The target was an anti-sigma factor antagonist from Bacillaceae.

Target sequence: MNTKLFDVIHEEQSDRHVIYVKGELDLASAEQFRNIAEPLANDKTKTLVIYLKDLTYIDSTGIGIFVSLLKRRQQLQAPVLIENIPPKIQRLFDLTGVSRFFAAERETTKQKGQKANDERV

Starting minibinder sequence: SRRLAEFERRLAELKENGEFDPDTVAELVRGLDEGEIIYAIAYVLNNADPDQPEEAERIARRLRALLQ

Backbone model:
């Protein structure tokens, strides 16, 4: 009866939607994730940032939703960033081929001024 | 979707019949689009025989080649 809670925390900022995905993303939690993430993916006025640090498991249903979100962002020509991917999840993304979409999106989006230039010191 | 449910059903038949190999599974995904093939790869990996993990990885690699 002890279930690991699946949760998605949304934080809206002036230029981005940030969502934190926690727990297990599978058939049982997929609709909860879709209901939160799809409207945010449709908002082309903001960058969509997805943090996966606390994602512990993802199955084919969850992978399918991620692909759908990425395809929507590509259709809208709107930026998406997938961050803090745990090693086990990253391996699955690499094996399925999904990671190619994430890597391409990261390369086209650069953070400005995030790392102060230490050469001035 | 109906196409992905059919894939899952036929994959189970291949496992039961001892025909679970990369080229035979690749025939099951004919006509699926890119996202459906990615789903299929993830499904194969998620349902891998824990005693033969390289089997699912070989199939995944074969199906991933279809995305290129």

Every structure and binding outcome here was computed; none was measured.

Honestly, the first mutant, with histidine in place of Tyr43 in the binder's third helix, looked like a wash in the predictions. Tyrosine had rested against the target's Ser60, while the smaller histidine only grazed it, at no apparent cost.

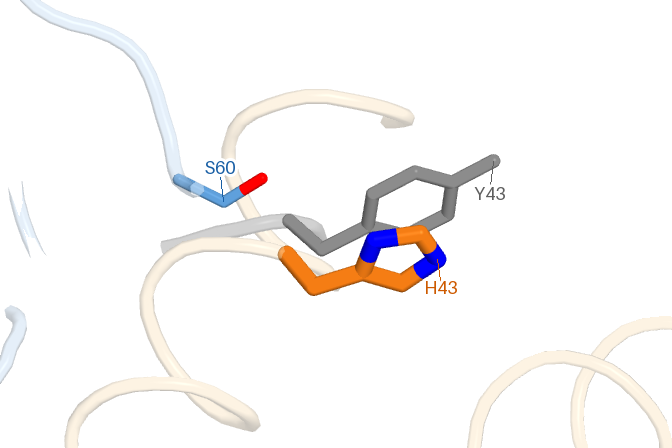
Histidine (orange) in place of Tyr43 (gray), with the target's Ser60 (blue). These views use one predicted model apiece and draw its polar contacts as dashes; the discussion ignores those that don't recur across predictions.

Let's talk about glutamine in place of Tyr39 and aspartate in place of Ile41, both in helix three. Together they badly hurt predicted binding. The original residues had touched the target's Ser60 and Thr96, respectively, but the mutant had no reliable placement. Burying a charge may have been costly, though either substitution could have been responsible.

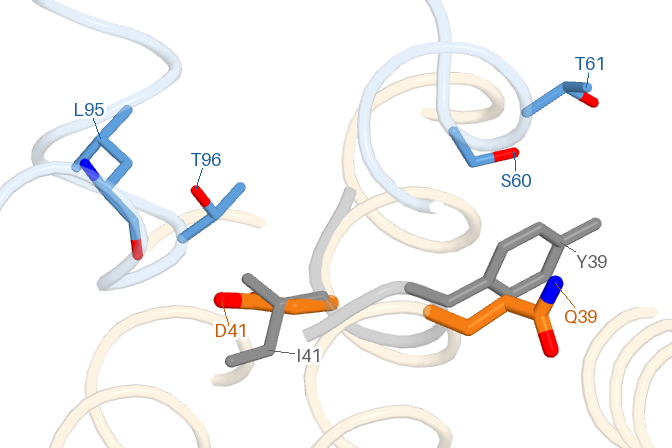
Glutamine and aspartate in place of Tyr39 and Ile41, overlaid on the earlier pose, with target Ser60, Thr61, Leu95 and Thr96.

With alanine swapped in for Leu45 in the same helix, the binder ended up weaker in the model. Alanine hardly reached the target's Leu95, which gained a contact with the binder's Ala60 but lost its packing against Arg64. This hydrophobic spot probably needed leucine's reach.

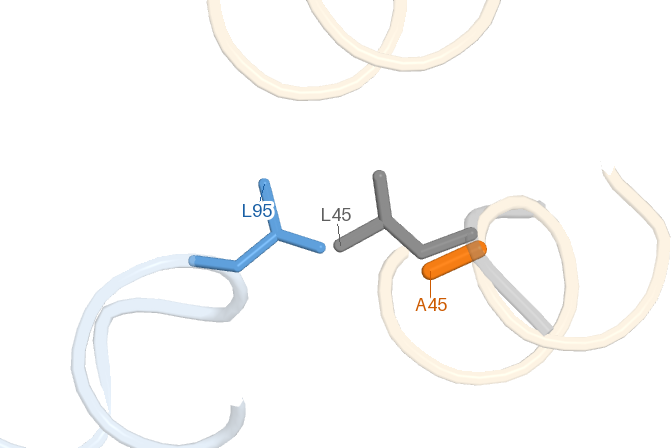
Alanine in place of Leu45, with target Leu95 and the old binder overlaid on the new pose.

The short version for methionine in place of Ile41, plus alanine in place of the loop residue Pro50: likely no change. Methionine kept the contact with the target's Thr96, and position 50 made no lasting contact either way. The binder's Arg64 gained a hydrogen bond to the target's Asp94 backbone but stopped packing against Leu95, and its Glu34 left the target's Phe101.

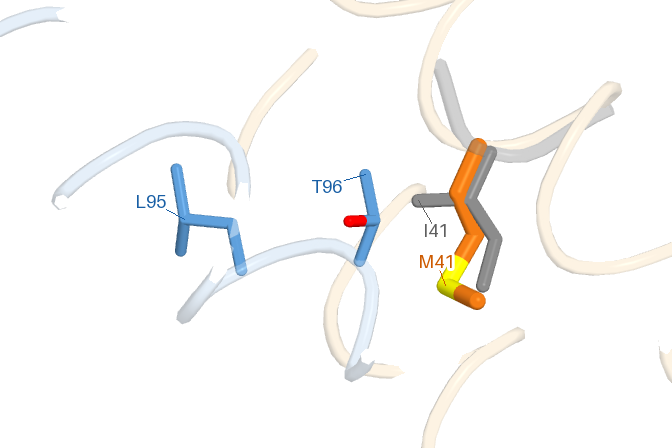
Methionine in place of Ile41, with target Leu95 and Thr96.

For predicted binding, threonine in place of Asp33, in a binder loop, was neutral. Aspartate had only brushed the target's Lys71, and threonine found no steady partner, so there was apparently little to lose.

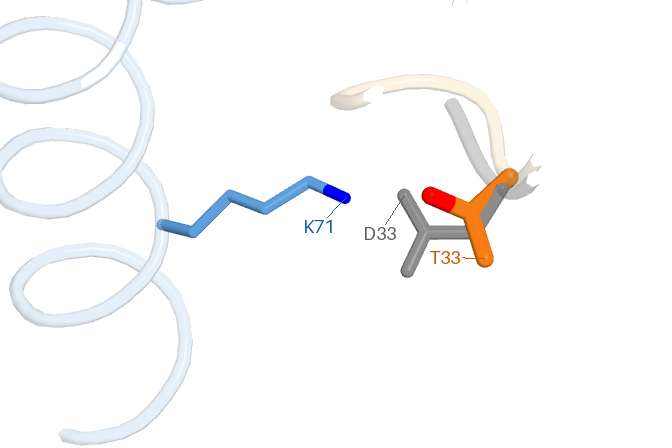
Threonine in place of Asp33, with target Lys71.

There was reason to expect that valine in place of Glu34 in helix three, with tryptophan in place of Ala60 in helix four, made binding far weaker. Glutamate had lain against the target's Phe101, and alanine had skimmed its Leu95. The mutant could not be placed with confidence; losing glutamate, adding bulk, or both might have been the cause.

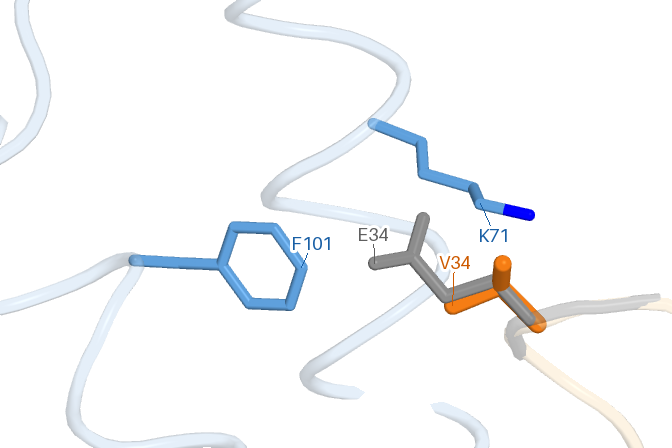
Valine in place of Glu34, overlaid on the earlier pose, with target Lys71 and Phe101.

Honestly, the mutant with only methionine in place of Ile41 looked like a predicted improvement, and it became the best design so far. Flexible, unbranched methionine perhaps fitted the target's Thr96 better than isoleucine had. The binder's Arg64 let go of the target's Leu95 and hydrogen-bonded to the Asp94 backbone instead. By inference, alanine at position 50 had earlier masked the benefit.

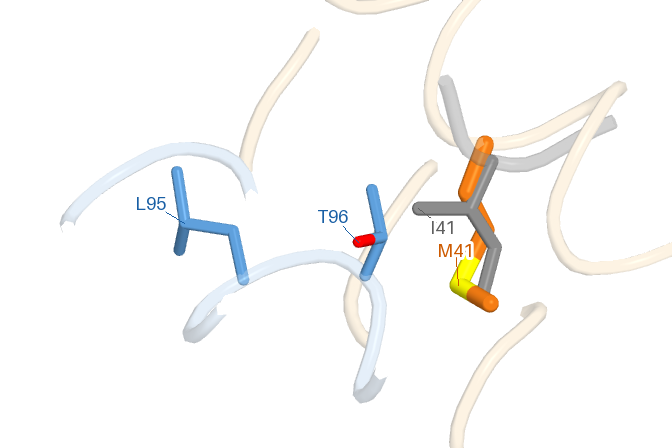
Methionine alone in place of Ile41, with target Leu95 and Thr96.

Let's talk about valine in place of Asn46, in helix three. It sharply reduced modelled binding. Asparagine had touched the target's Asp59 and hydrogen-bonded to its Ser60 backbone. Valine, whose side chain cannot make that bond, sat against the target's Lys88, Arg91 and Leu92, while the binder's Glu57 lost its salt bridge to Arg91. Losing a polar anchor may have let the binder shift.

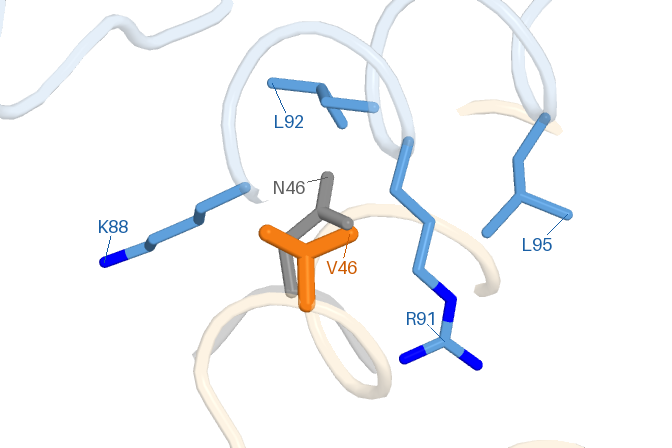
Valine in place of Asn46, with target Lys88, Arg91, Leu92 and Leu95 and the old binder overlaid on the new pose.

With tyrosine swapped in for Glu34, the binder came out far weaker in the prediction. In the best design so far, glutamate had formed a salt bridge with the target's Lys71 and leaned on Phe101. Uncharged tyrosine held neither contact, suggesting that the acid mattered.

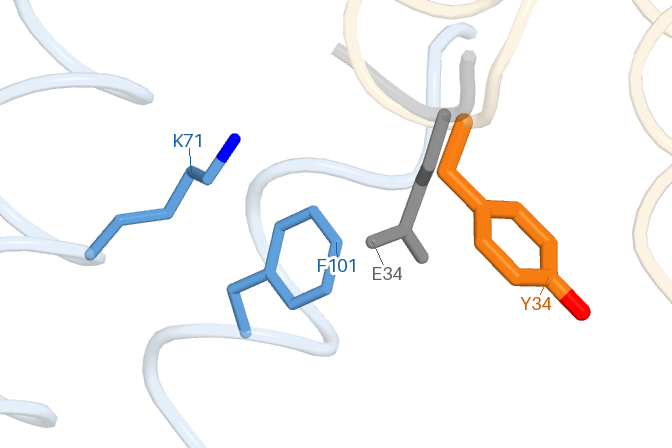
Tyrosine in place of Glu34, with target Lys71 and Phe101.

The short version for arginine in place of Asn46: likely better binding, so it was carried forward with Met41. Contacts with the target's Asp59 and Ser60 gave way to packing against Tyr57 and a hydrogen bond to the Ile58 backbone. Unlike valine, arginine still offered a polar anchor, and its reach to an aromatic neighbor probably helped.

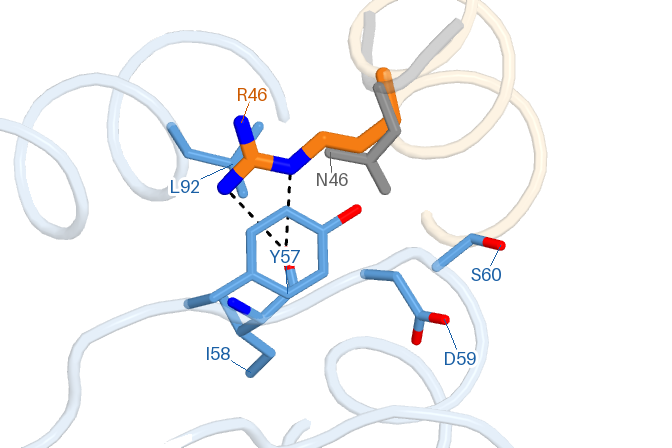
Arginine in place of Asn46, with target Tyr57, Ile58, Asp59, Ser60 and Leu92.

For computed binding, asparagine back in place of Arg46, with glutamine in place of Arg64 in helix four, was severely detrimental. Asparagine left the target's Tyr57 and Ile58 for Asp59 and Ser60. Glutamine bonded to the target's backbone at Asp94 and Leu95 but lacked arginine's contact with Gly97, and the binder's Glu34 left Phe101. Undoing the previous gain presumably contributed; glutamine's share was not isolated.

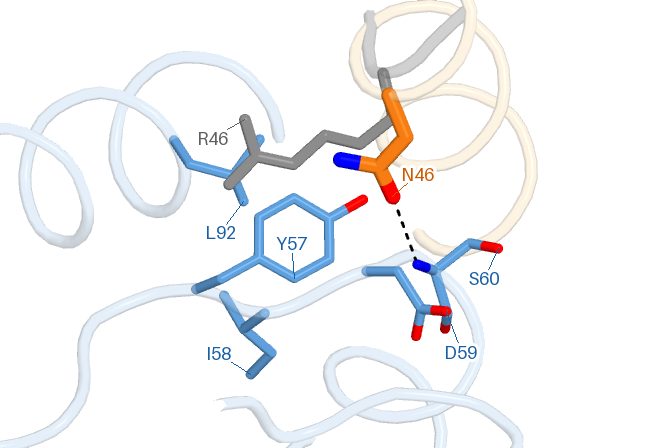
Asparagine in place of Arg46, with target Tyr57, Ile58, Asp59, Ser60 and Leu92.

There was reason to expect that aspartate in place of Gly35, in helix three, made binding neither stronger nor weaker. Glycine had scarcely met the target's Lys71, whereas aspartate formed a salt bridge with it. Other changes may have offset this: the binder's Arg64 approached the target's like-charged Arg100, and its Glu34 lost touch with Phe101. Glycine stayed.

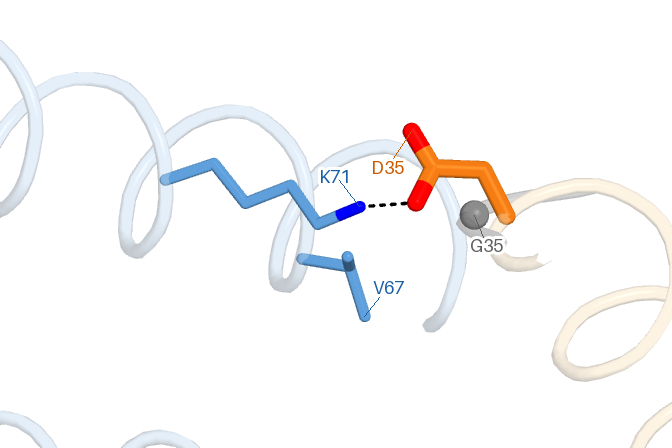
Aspartate in place of Gly35, with target Val67 and Lys71.

Honestly, the mutant with arginine in place of Asn17 in helix one and phenylalanine in place of Ile38 in helix three looked like a step forward in the model. Both were kept. Isoleucine had touched the target's Val67 and Phe101; the larger ring also reached Thr96, Gly97 and Val98, although the binder's Glu34 lost Phe101 and a salt bridge to the target's Arg100. Position 17 had no stable contact before or after. Broader packing was a plausible explanation, but neither substitution was tried alone.

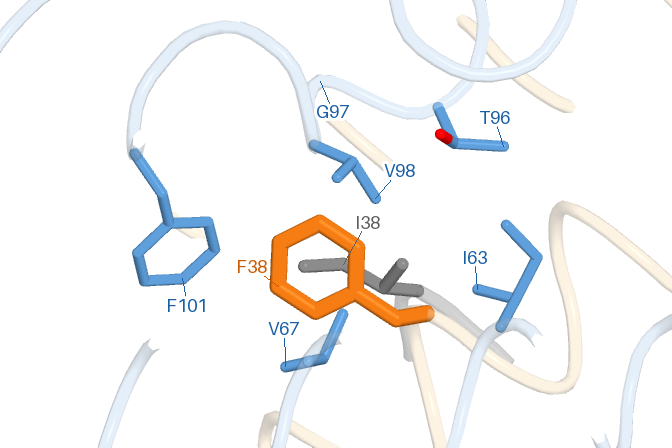
Phenylalanine in place of Ile38, with target Ile63, Val67, Thr96, Gly97, Val98 and Phe101.

Let's talk about glycine in place of Ala42 in helix three, together with leucine in place of Ala60. The pair greatly hurt predicted binding and left no dependable bound structure. Ala42 had nestled against the target's Ser60 and Ile63, while Ala60 had just reached its Leu95. Glycine may have loosened the helix, or leucine may have crowded the interface.

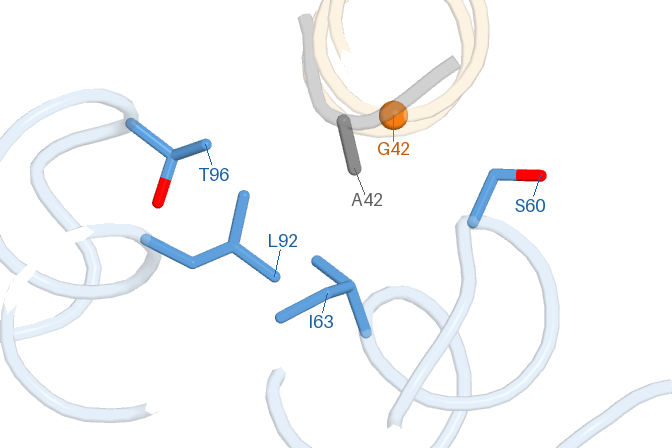
Glycine in place of Ala42, overlaid on the earlier pose, with target Ser60, Ile63, Leu92 and Thr96.

With histidine again swapped in for Tyr43, now on the best design so far, predicted binding ended up weaker. As before, packing against the target's Ser60 dwindled to a light touch. The contacts did not explain why it mattered this time.

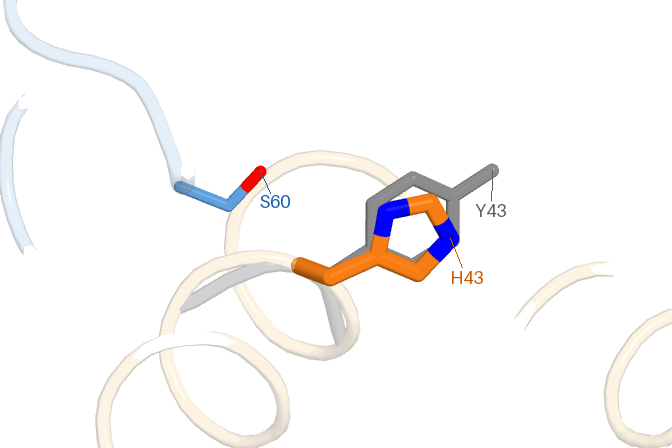
Histidine in place of Tyr43, with target Ser60.

The short version for tryptophan in place of Gly35: likely much worse binding. Glycine's faint contact with the target's Lys71 was replaced by a ring pressed against the target's Gly64. Since aspartate had been tolerated here, bulk was the probable problem.

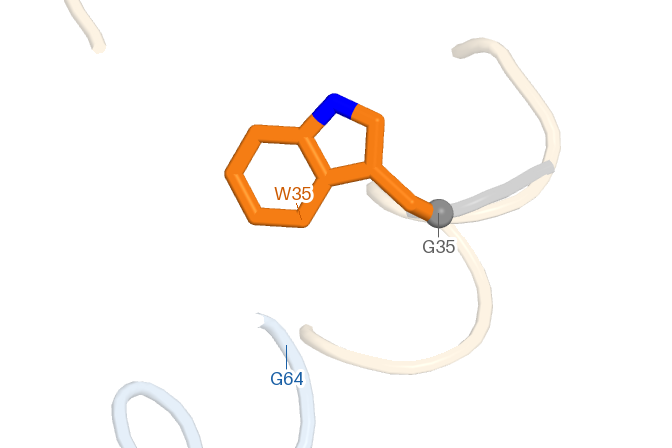
Tryptophan in place of Gly35, with target Gly64.

The best design overall carried Arg17, Phe38, Met41 and Arg46. It was predicted to bind far better than the starting design, with a confidently modelled interface.

Final sequence: SRRLAEFERRLAELKERGEFDPDTVAELVRGLDEGEIFYAMAYVLRNADPDQPEEAERIARRLRALLQ

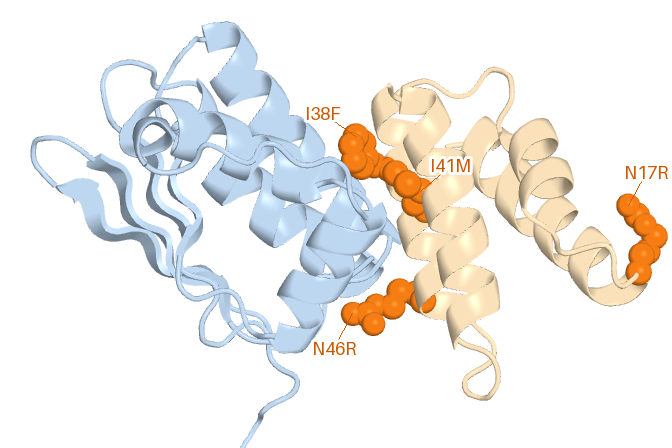
The final complex, with the target pale blue, the binder pale orange and the substituted side chains as orange spheres.

So what did this target want? The predictions favored a hydrophobic face on the binder's third helix: an aromatic ring at 38 over the target's Val67, Val98 and Phe101, methionine at 41 against Thr96, and leucine at 45 against Leu92 and Leu95. They also favored keeping tyrosine at 43 beside the target's Ser60, along with Tyr39 and Ala42, though those two, like Phe38, were tested only in double mutants.

Around that face, the predictions favored polar anchors: arginine at 46 reaching the target's Tyr57 and Ile58 backbone, and glutamate at 34 pairing with its Lys71. From helix four, Glu57 paired with the target's Arg91, and Arg64 bonded to its Asp94 backbone.

They disfavored shortening the binder's Leu45, or putting valine at 46, tyrosine at 34 or tryptophan at 35. Less certainly, because these came in pairs, they also argued against aspartate at 41, glycine at 42 and large side chains at 60.